# Improving an antibody Fv against a putative Fis-like DNA-binding protein, one step at a time

The target is a putative Fis-like DNA-binding protein from bacteria, and the sequence below may be one domain of it. The binder is an antibody Fv, a heavy and a light variable domain. Each verdict below sums up how a structure prediction model sees the interface; structures and outcomes alike are computed, and none was measured at the bench.

Target sequence: MVNGKKHTSTRKTSARHRDSVVQLRNKPLRDLTGDALRSYFRDLNGHRPNALYDLVLGEVEPPLFEAVLDYTGGNQSRAAEILGLNRATLRKKLKQYELLG

Starting design, heavy then light: VH: DVQLQESGPSLVKPSQTLSLTCSVTGDSSPFAYRSWIRKFPGNRLEYMGFVGPLGSTDYNPSLKSRISITRDTSKNQYYLDLNSVTTEDTATYYCANWLLSYWGQGTLVTVSA VL: DIVLTQSPATLSVTPGNSVSLSCRASQSVGNVLHWYQQKSHESPRLLIKYASQLESGIPSRFSGSGSGTDFTLSINSVETEDFGMYFCQQRGSLPYTFGGGTKLEIK

Predicted complex (target, then binder):
């Protein structure tokens, strides 16, 4: 799944649109992350970046946590083990991202 | 706790753009994802899409050519634009967190001439 | 798209009796099936997540069961505050979809 790739007016790749659906599923996370950050820096309008670490984590951690929670059927203890986090840390992050319901 | 409040016009004419705002207050994270959902007359719910902290989006394919979800980090506001509406777009519109465990109160938008 | 079919469409019950609401998925969603309640003039409220996990603050008379394609929401000893709409939702596959709902009304 392409996680909300922003088309910020770059190179002309529309000719591969239909074929790209399959190929985009294989685009490495490192490339998607780089693309998003280049777009973010481009749109700063000369202002300093603010809270970039938390912005990047906020893009990545919620889908990571949901995927692992879906895998464990909502079992937070097992999710924490899989993630390599202690349970208190995972629970704090889930609350922070409004993923505790 | 987090509070979500939808706002915008309650009446929109066919072919126009429906534009709504979700205002977020309380102990909210500016780094959380936000979603839009609508409920049609007859109680059918439709997930519309989401926007993330860096502005990434994903949209229900049924809406993909007409929908735009954006955010303004400085105002803690999230926006839904739905282009070229018809009477079929009459619904109550909700914003929510990504997992849909917190919902706004909803706003009814009627599309009619 | 995964179609969720809820049955019955309307369920009339006398308070104090127990009921079961069905949600059937057109293909497996594993356990990633959630239940919502929506009362008149209110927003949907999450009741059950992952088929069977009761959300914090929800009365224990609510319970959920099932996996794969067949899911059930049960309400033991229905109270007057329980009347309203009930929806299932799947997040096992994009796009996320909801069932058509079951209306629980007083008999």

Residues are numbered sequentially along each chain. The site on the target is mostly helical and distinctly acidic, with E59, E66 and D70 on helices and E98 in the C-terminal tail. Greasy residues such as L55, P62, P63 and L99 lie among them.

In the starting model, the heavy chain covers much of this surface. In CDR-H1, heavy F31 rests on target A51, D54 and L55, heavy Y33 sits over E59, P62 and P63, and heavy R34 forms a salt bridge with E98. In CDR-H2, heavy L54 nestles among Y40, L55, V56 and E59. Heavy W98, in CDR-H3, covers P62 and P63. The light chain holds the other side, with light Y50 against L69, D70, G73 and G74, and light R91 paired with E66.

Each step applies one or more substitutions to the working design, which is the best design found up to that point.

## Step 1: heavy F31Y + light N31H + light E55V

This step changes heavy F31 in CDR-H1, light N31 in CDR-L1 and light E55 in CDR-L2. Together the substitutions are predicted to be beneficial, and all three enter the working design. Heavy Y31 keeps the neighbors F31 had: target A51, D54 and L55. Light H31 comes just within reach of G73, where N31 had no steady partner, and light V55 stays at the edge of G101, as E55 did. These small differences do not explain the gain, and the credit cannot be divided among the three.

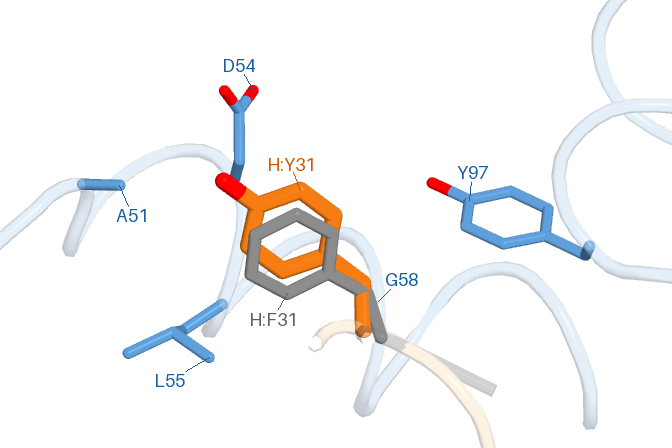
Heavy F31Y, with the old side chain in gray, the new one in orange, and target residues A51, D54, L55, G58 and Y97 in blue. Here and below, any dashes link polar atoms that lie close in one sampled model; the text follows the consensus of the predictions, so the two can differ.

## Step 2: heavy D27E + heavy Y33N + heavy G52Q

Two CDR-H1 residues, heavy D27 and Y33, change along with heavy G52 in CDR-H2. The trio underperforms the working design in silico and is dropped. Heavy Y33 had hydrogen-bonded through its side chain to the backbone of target E59 while covering E59, P62 and P63; N33 only grazes G58 and P62. Heavy Q52 gains a hydrogen bond to the E59 backbone, but heavy P53 loses its hold on E59. Heavy E27 finds no steady partner. A likely contributor is the loss of the broad aromatic ring at position 33, though the substitutions were not separated.

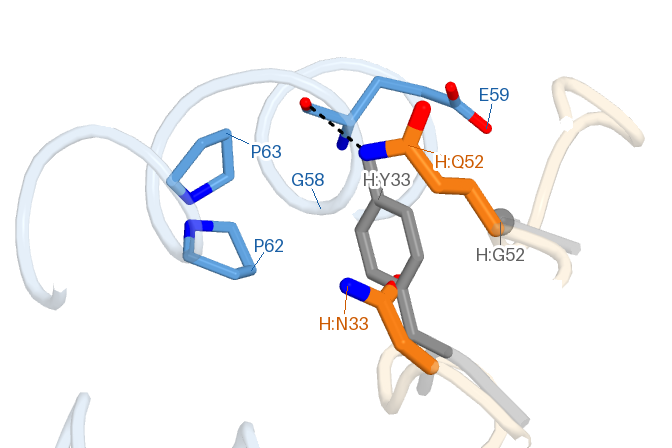
Heavy Y33N and heavy G52Q, shown with target residues G58, E59, P62 and P63.

## Step 3: heavy R34K + heavy L54R + light Y96Q

Here the substitutions fall in CDR-H1, CDR-H2 and CDR-L3. The combination is predicted to be strongly deleterious, so the working design stands. Before the change, heavy R34 bridged to target E98, heavy L54 sat among Y40, L55, V56 and E59, and light Y96 lay at the fringe of E66. Afterward the model no longer settles on a reliable placement, so the new contacts cannot be read. One plausible factor is the charged R54 replacing a greasy side chain in a partly greasy pocket, but no single substitution can be blamed.

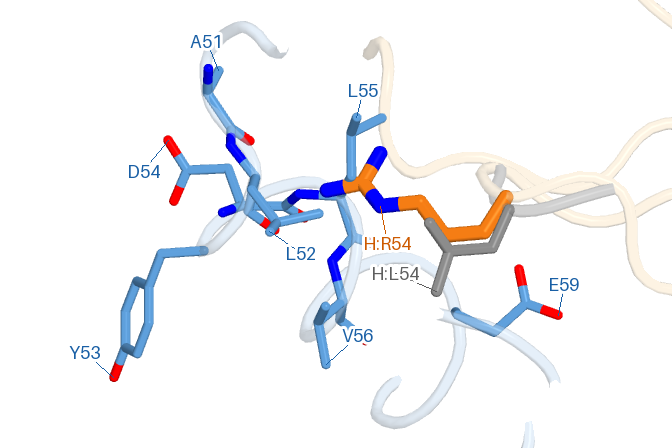
Heavy L54R, with the variant laid onto the earlier design's pose, near target residues A51, L52, Y53, D54, L55, V56 and E59.

## Step 4: heavy Y33H + heavy R34S + heavy S56G

Heavy Y33 and R34 in CDR-H1 change together with heavy S56 in CDR-H2. In silico, the result falls far below the working design, which is kept. Three anchors are altered at once: the tyrosine over target E59, P62 and P63, the arginine paired with E98, and the serine hydrogen-bonded to E59. The model again loses a dependable pose. Serine carries no charge to answer E98, which may be part of the problem, but the three effects remain entangled.

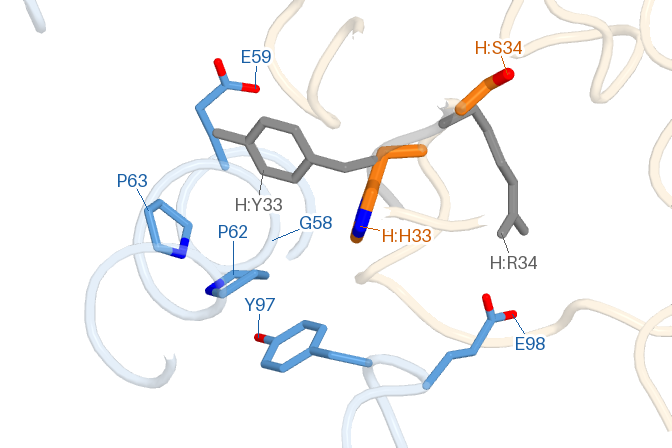
Heavy Y33H and heavy R34S, with the variant laid onto the earlier design's pose, near target residues G58, E59, P62, P63, Y97 and E98.

## Step 5: heavy P30T + heavy S101D + heavy Y102D

One substitution is in CDR-H1 and two are at the end of CDR-H3. The set is predicted to be deleterious by a wide margin, and none of it is retained. Heavy P30 had no steady partner, but S101 touched target G101 and Y102 lay against E98. No trustworthy placement emerges for the variant. The two new aspartates would bring negative charge near the already negative E98, a reasonable suspect, although P30T came along with them.

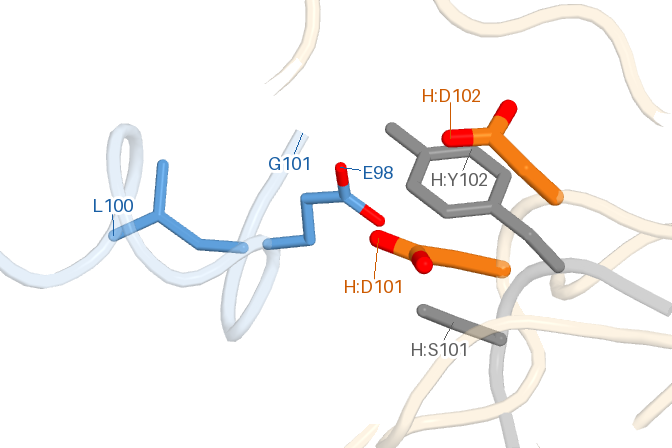
Heavy S101D and heavy Y102D, shown with target residues E98, L100 and G101.

## Step 6: heavy W98Y

This single substitution exchanges one aromatic residue for another in CDR-H3. It is predicted to be neutral, and the working design keeps its tryptophan. Heavy W98 had contacted target P63, E66 and L99 and hydrogen-bonded to E66. Y98 retains the E66 hydrogen bond and the contacts with E66 and L99, trading P63 for P62. Both residues are aromatic and can hydrogen-bond, which probably explains why so little changes.

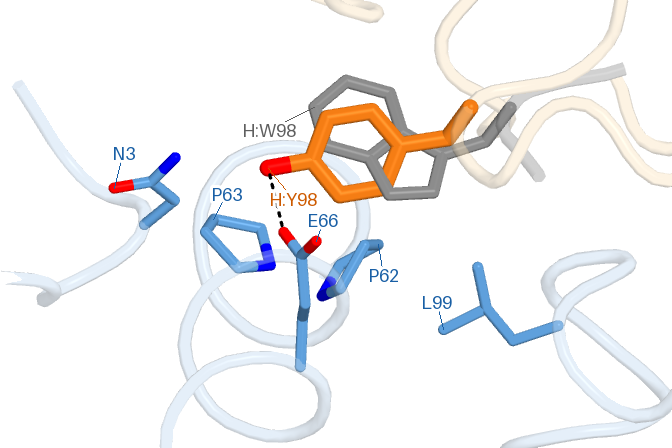
Heavy W98Y, shown with target residues N3, P62, P63, E66 and L99.

## Step 7: heavy P30E

Alone this time, heavy P30 in CDR-H1 becomes glutamate. The variant underperforms in silico and is set aside. P30 had no steady contact, whereas E30 forms a salt bridge with target K92, and the binder adopts a different pose. The new charge pair may favor that alternative placement, so a gained salt bridge does not guarantee a better predicted interface.

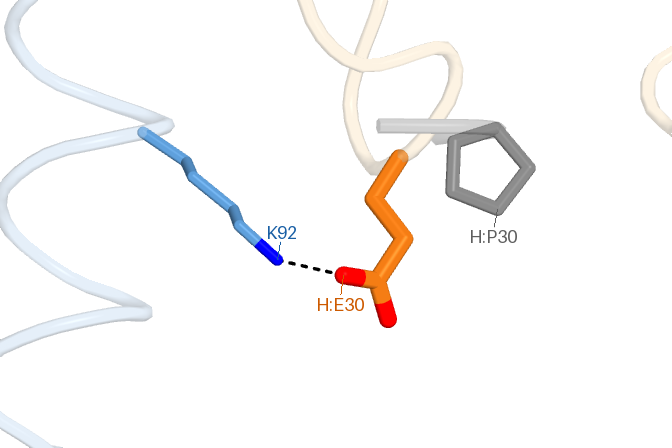
Heavy P30E, with the old binder laid onto the new pose, near target residue K92.

## Step 8: heavy G52L

Heavy G52, in CDR-H2, gains a large greasy side chain. This is predicted to be deleterious, so glycine stays. G52 had only skimmed target E59, while L52 rests firmly against it. In exchange, heavy Y33 and P53 both lose their contact with E59, and heavy L99 lets go of E66. The added bulk probably disturbs its neighbors, an idea that also fits the Q52 variant in step 2.

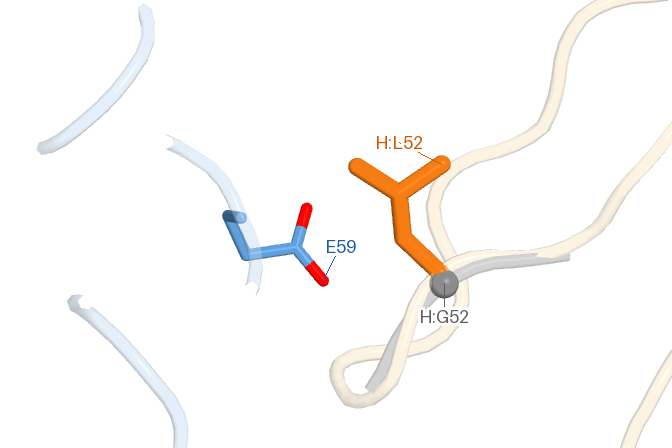
Heavy G52L, shown with target residue E59.

## Step 9: heavy W98V

CDR-H3 position 98 is revisited, now with a small aliphatic residue. V98 underperforms W98 in silico, and tryptophan is kept. The hydrogen bond to target E66 disappears, and only marginal contact with E66 and L99 remains. Heavy Y33 also loses E59 and P63, and heavy V2 loses E98. Light R91 gains a salt bridge with D70, but the overall prediction is still worse. Valine probably offers too little surface here, in contrast to the aromatic tyrosine of step 6.

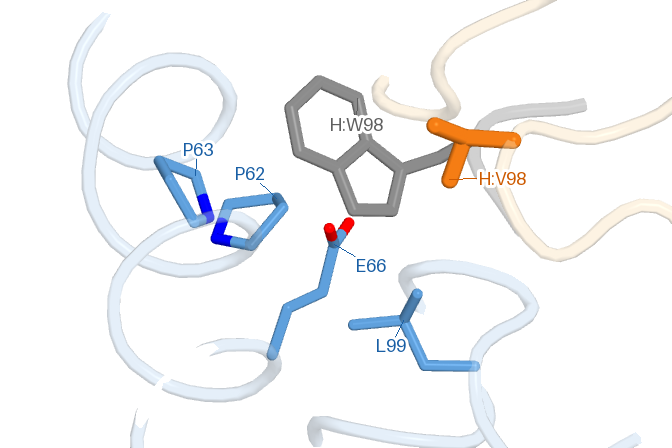
Heavy W98V, shown with target residues P62, P63, E66 and L99.

## Step 10: light V32N

In CDR-L1, light V32 becomes asparagine. The substitution is predicted to be beneficial and joins the working design. V32 merely rested on target D70; N32 also hydrogen-bonds to D70 through its backbone and to E66. On the heavy chain, A32 reaches Y97 and W98 reaches P62, although W98 gives up L99 and its hydrogen bond to E66. A polar side chain likely suits this acidic patch better than a greasy one.

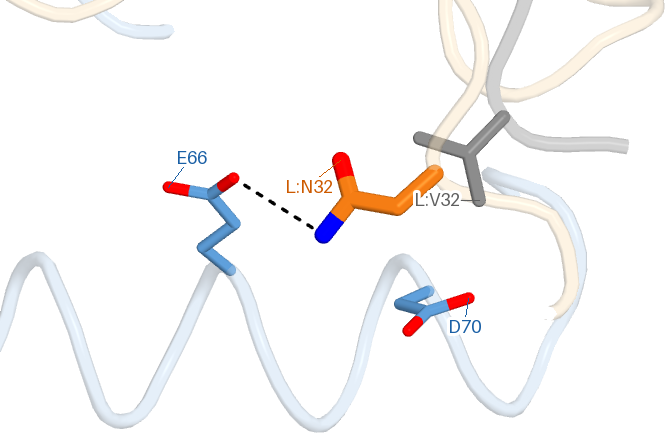
Light V32N, shown with target residues E66 and D70.

## Step 11: light V29P

Light V29, also in CDR-L1, is replaced by proline. The prediction is neutral, and the valine remains. Both residues come only marginally close to target D70, so the substitution probably has little interface to affect.

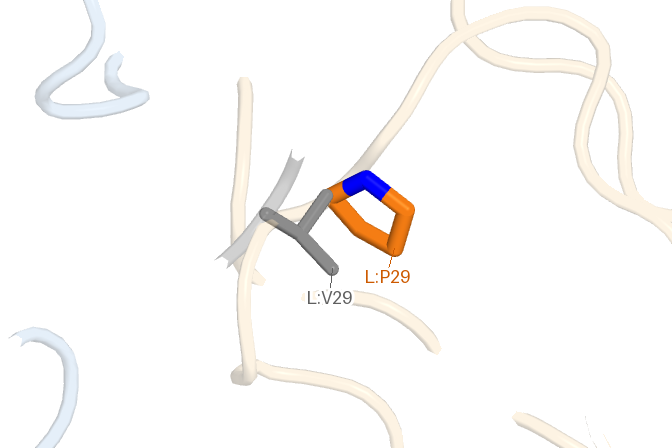
Light V29P, with the old side chain in gray and the new one in orange; no target residue is close enough to be drawn.

## Step 12: heavy P53N + heavy L99N + light V55Q

The substitutions lie in CDR-H2, CDR-H3 and CDR-L2. As a group they underperform the working design in silico and are discarded. Heavy N53 keeps target G58 but loses E59. Heavy N99 still touches target L99 and adds side-chain hydrogen bonds to the backbones of L99 and G101. Light Q55 stays peripheral to G101. Elsewhere, heavy Y33 loses its contact with E59, and heavy L54 loses V56. Those losses may outweigh the new hydrogen bonds, but which substitution causes them is unresolved.

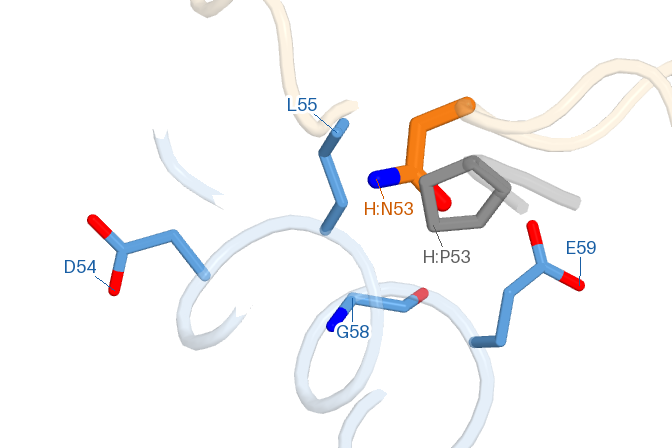
Heavy P53N, shown with target residues D54, L55, G58 and E59.

## Step 13: heavy S56F + light N32S + light Q53N

This step alters heavy S56 in CDR-H2, light N32 in CDR-L1 and light Q53 in CDR-L2. The combination outperforms the working design in silico, and all three substitutions are carried forward. Heavy S56 had hydrogen-bonded to target E59; F56 gives that up and lies against A36 and E59. Light S32 keeps a hydrogen bond to D70 but loses the one to E66, and light N53 keeps G74 without Q53's bond to the G73 backbone. The greasy contact between F56 and A36 may help, though the shared gain cannot be assigned to it.

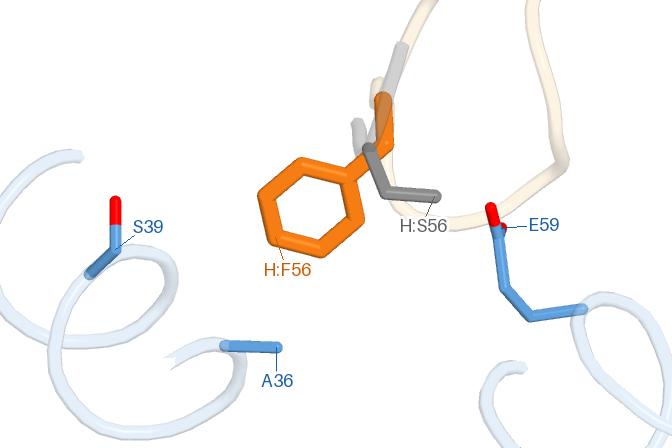
Heavy S56F, shown with target residues A36, S39 and E59.

## Step 14: heavy Y31T + heavy Y33N + heavy N97Q

Two CDR-H1 tyrosines and a CDR-H3 asparagine change together. The outcome is predicted to be strongly deleterious, and the working design is unchanged. Heavy T31 still touches target D54, L55 and Y97, and heavy Q97 retains its hydrogen bond to the E98 backbone. Heavy N33, however, barely reaches G58, losing E59, P62 and P63. The pose shifts, and heavy A32 and Y102 lose Y97 and E98 respectively. Losing the ring at position 33 is again a plausible factor, not an isolated cause.

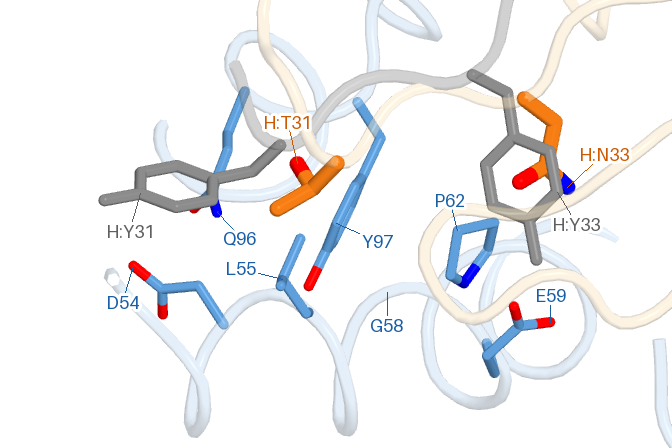
Heavy Y31T and heavy Y33N, shown with target residues D54, L55, G58, E59, P62, Q96 and Y97.

## Step 15: heavy Y31F + light S32Y + light Y50K

Heavy Y31 reverts to its original phenylalanine, while light S32 in CDR-L1 and light Y50 in CDR-L2 also change. The trio underperforms by a large margin in silico and is rejected. Light S32 had hydrogen-bonded to target D70, and light Y50 had hydrogen-bonded to E66 while covering E66, L69, D70 and G74. The variant has no reliable pose, so its contacts cannot explain the drop or show which substitution matters most.

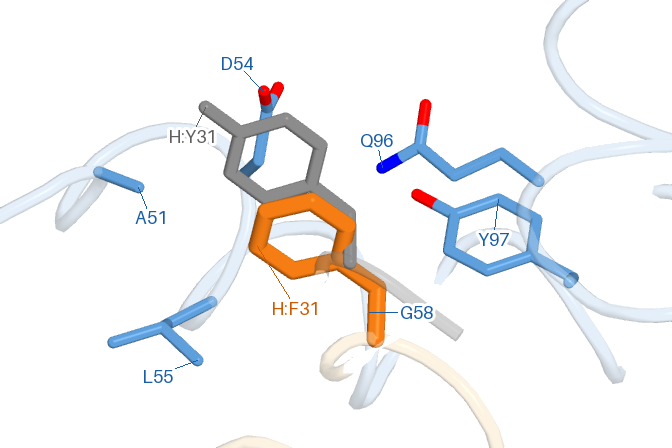
Heavy Y31F, shown with target residues A51, D54, L55, G58, Q96 and Y97.

## Step 16: light Y50K

Now light Y50K is made by itself. It is predicted to be strongly deleterious, and tyrosine stays. K50 forms salt bridges with target E66 and D70 and still touches L69, G73 and G74. Yet light H31 loses D70, and light K49 loses its hydrogen bond to the L100 backbone. The loss of an aromatic surface may outweigh the added charge pairs, although these contacts do not fully account for so large a drop.

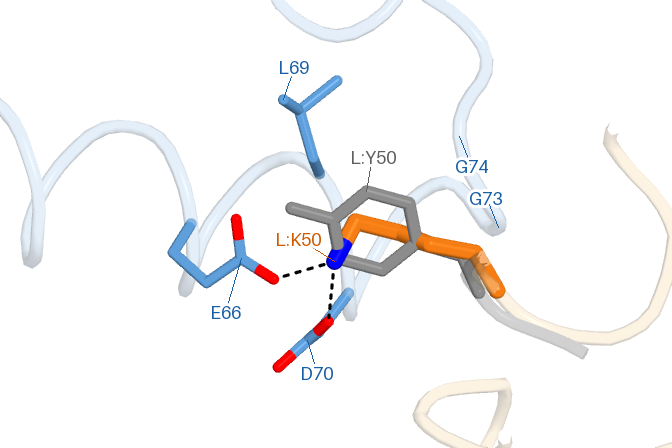
Light Y50K, shown with target residues E66, L69, D70, G73 and G74.

## The final design

The best design is the one reached at step 13. It carries heavy F31Y and S56F, with light N31H, V32S, Q53N and E55V. It is predicted to be far better than the starting design, and its modelled interface is confident.

Final design, heavy then light: VH: DVQLQESGPSLVKPSQTLSLTCSVTGDSSPYAYRSWIRKFPGNRLEYMGFVGPLGFTDYNPSLKSRISITRDTSKNQYYLDLNSVTTEDTATYYCANWLLSYWGQGTLVTVSA VL: DIVLTQSPATLSVTPGNSVSLSCRASQSVGHSLHWYQQKSHESPRLLIKYASNLVSGIPSRFSGSGSGTDFTLSINSVETEDFGMYFCQQRGSLPYTFGGGTKLEIK

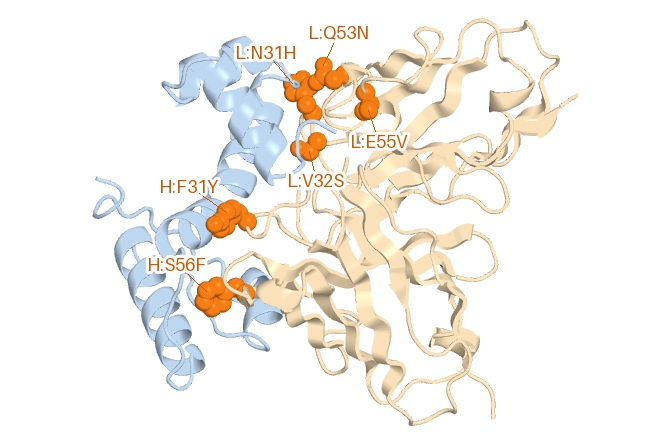
The whole final complex, with the target in pale blue, the binder in pale orange, and the side chains that differ from the start as orange spheres.

## What this target wants from a binder

The predictions favor a broad aromatic residue at heavy 33, over target E59, P62 and P63. Asparagine and histidine appear there only in losing combinations, so the evidence is consistent but not isolated. At heavy 98 the case is cleaner: tryptophan and tyrosine score alike, while valine is worse.

Acidic target residues call for suitable partners. Heavy R34 facing E98 is worth keeping, since both sets that replaced it fared far worse, though other changes came with them. Near E66 and D70, a small polar residue at light 32 is favored: asparagine helped alone, and serine was part of a later gain. Light Y50 should remain tyrosine, because lysine alone is strongly disfavored despite its salt bridges.

In CDR-H2, the predictions favor glycine at heavy 52 and leucine at heavy 54, with the latter tested only in a group. Phenylalanine at heavy 56 is promising beside A36, but it too arrived with other substitutions.

The main things to avoid are bulk at heavy 52, glutamate at heavy 30 and, more tentatively, new negative charge near E98. Above all, a new hydrogen bond or salt bridge should be judged by what the rest of the interface gives up for it.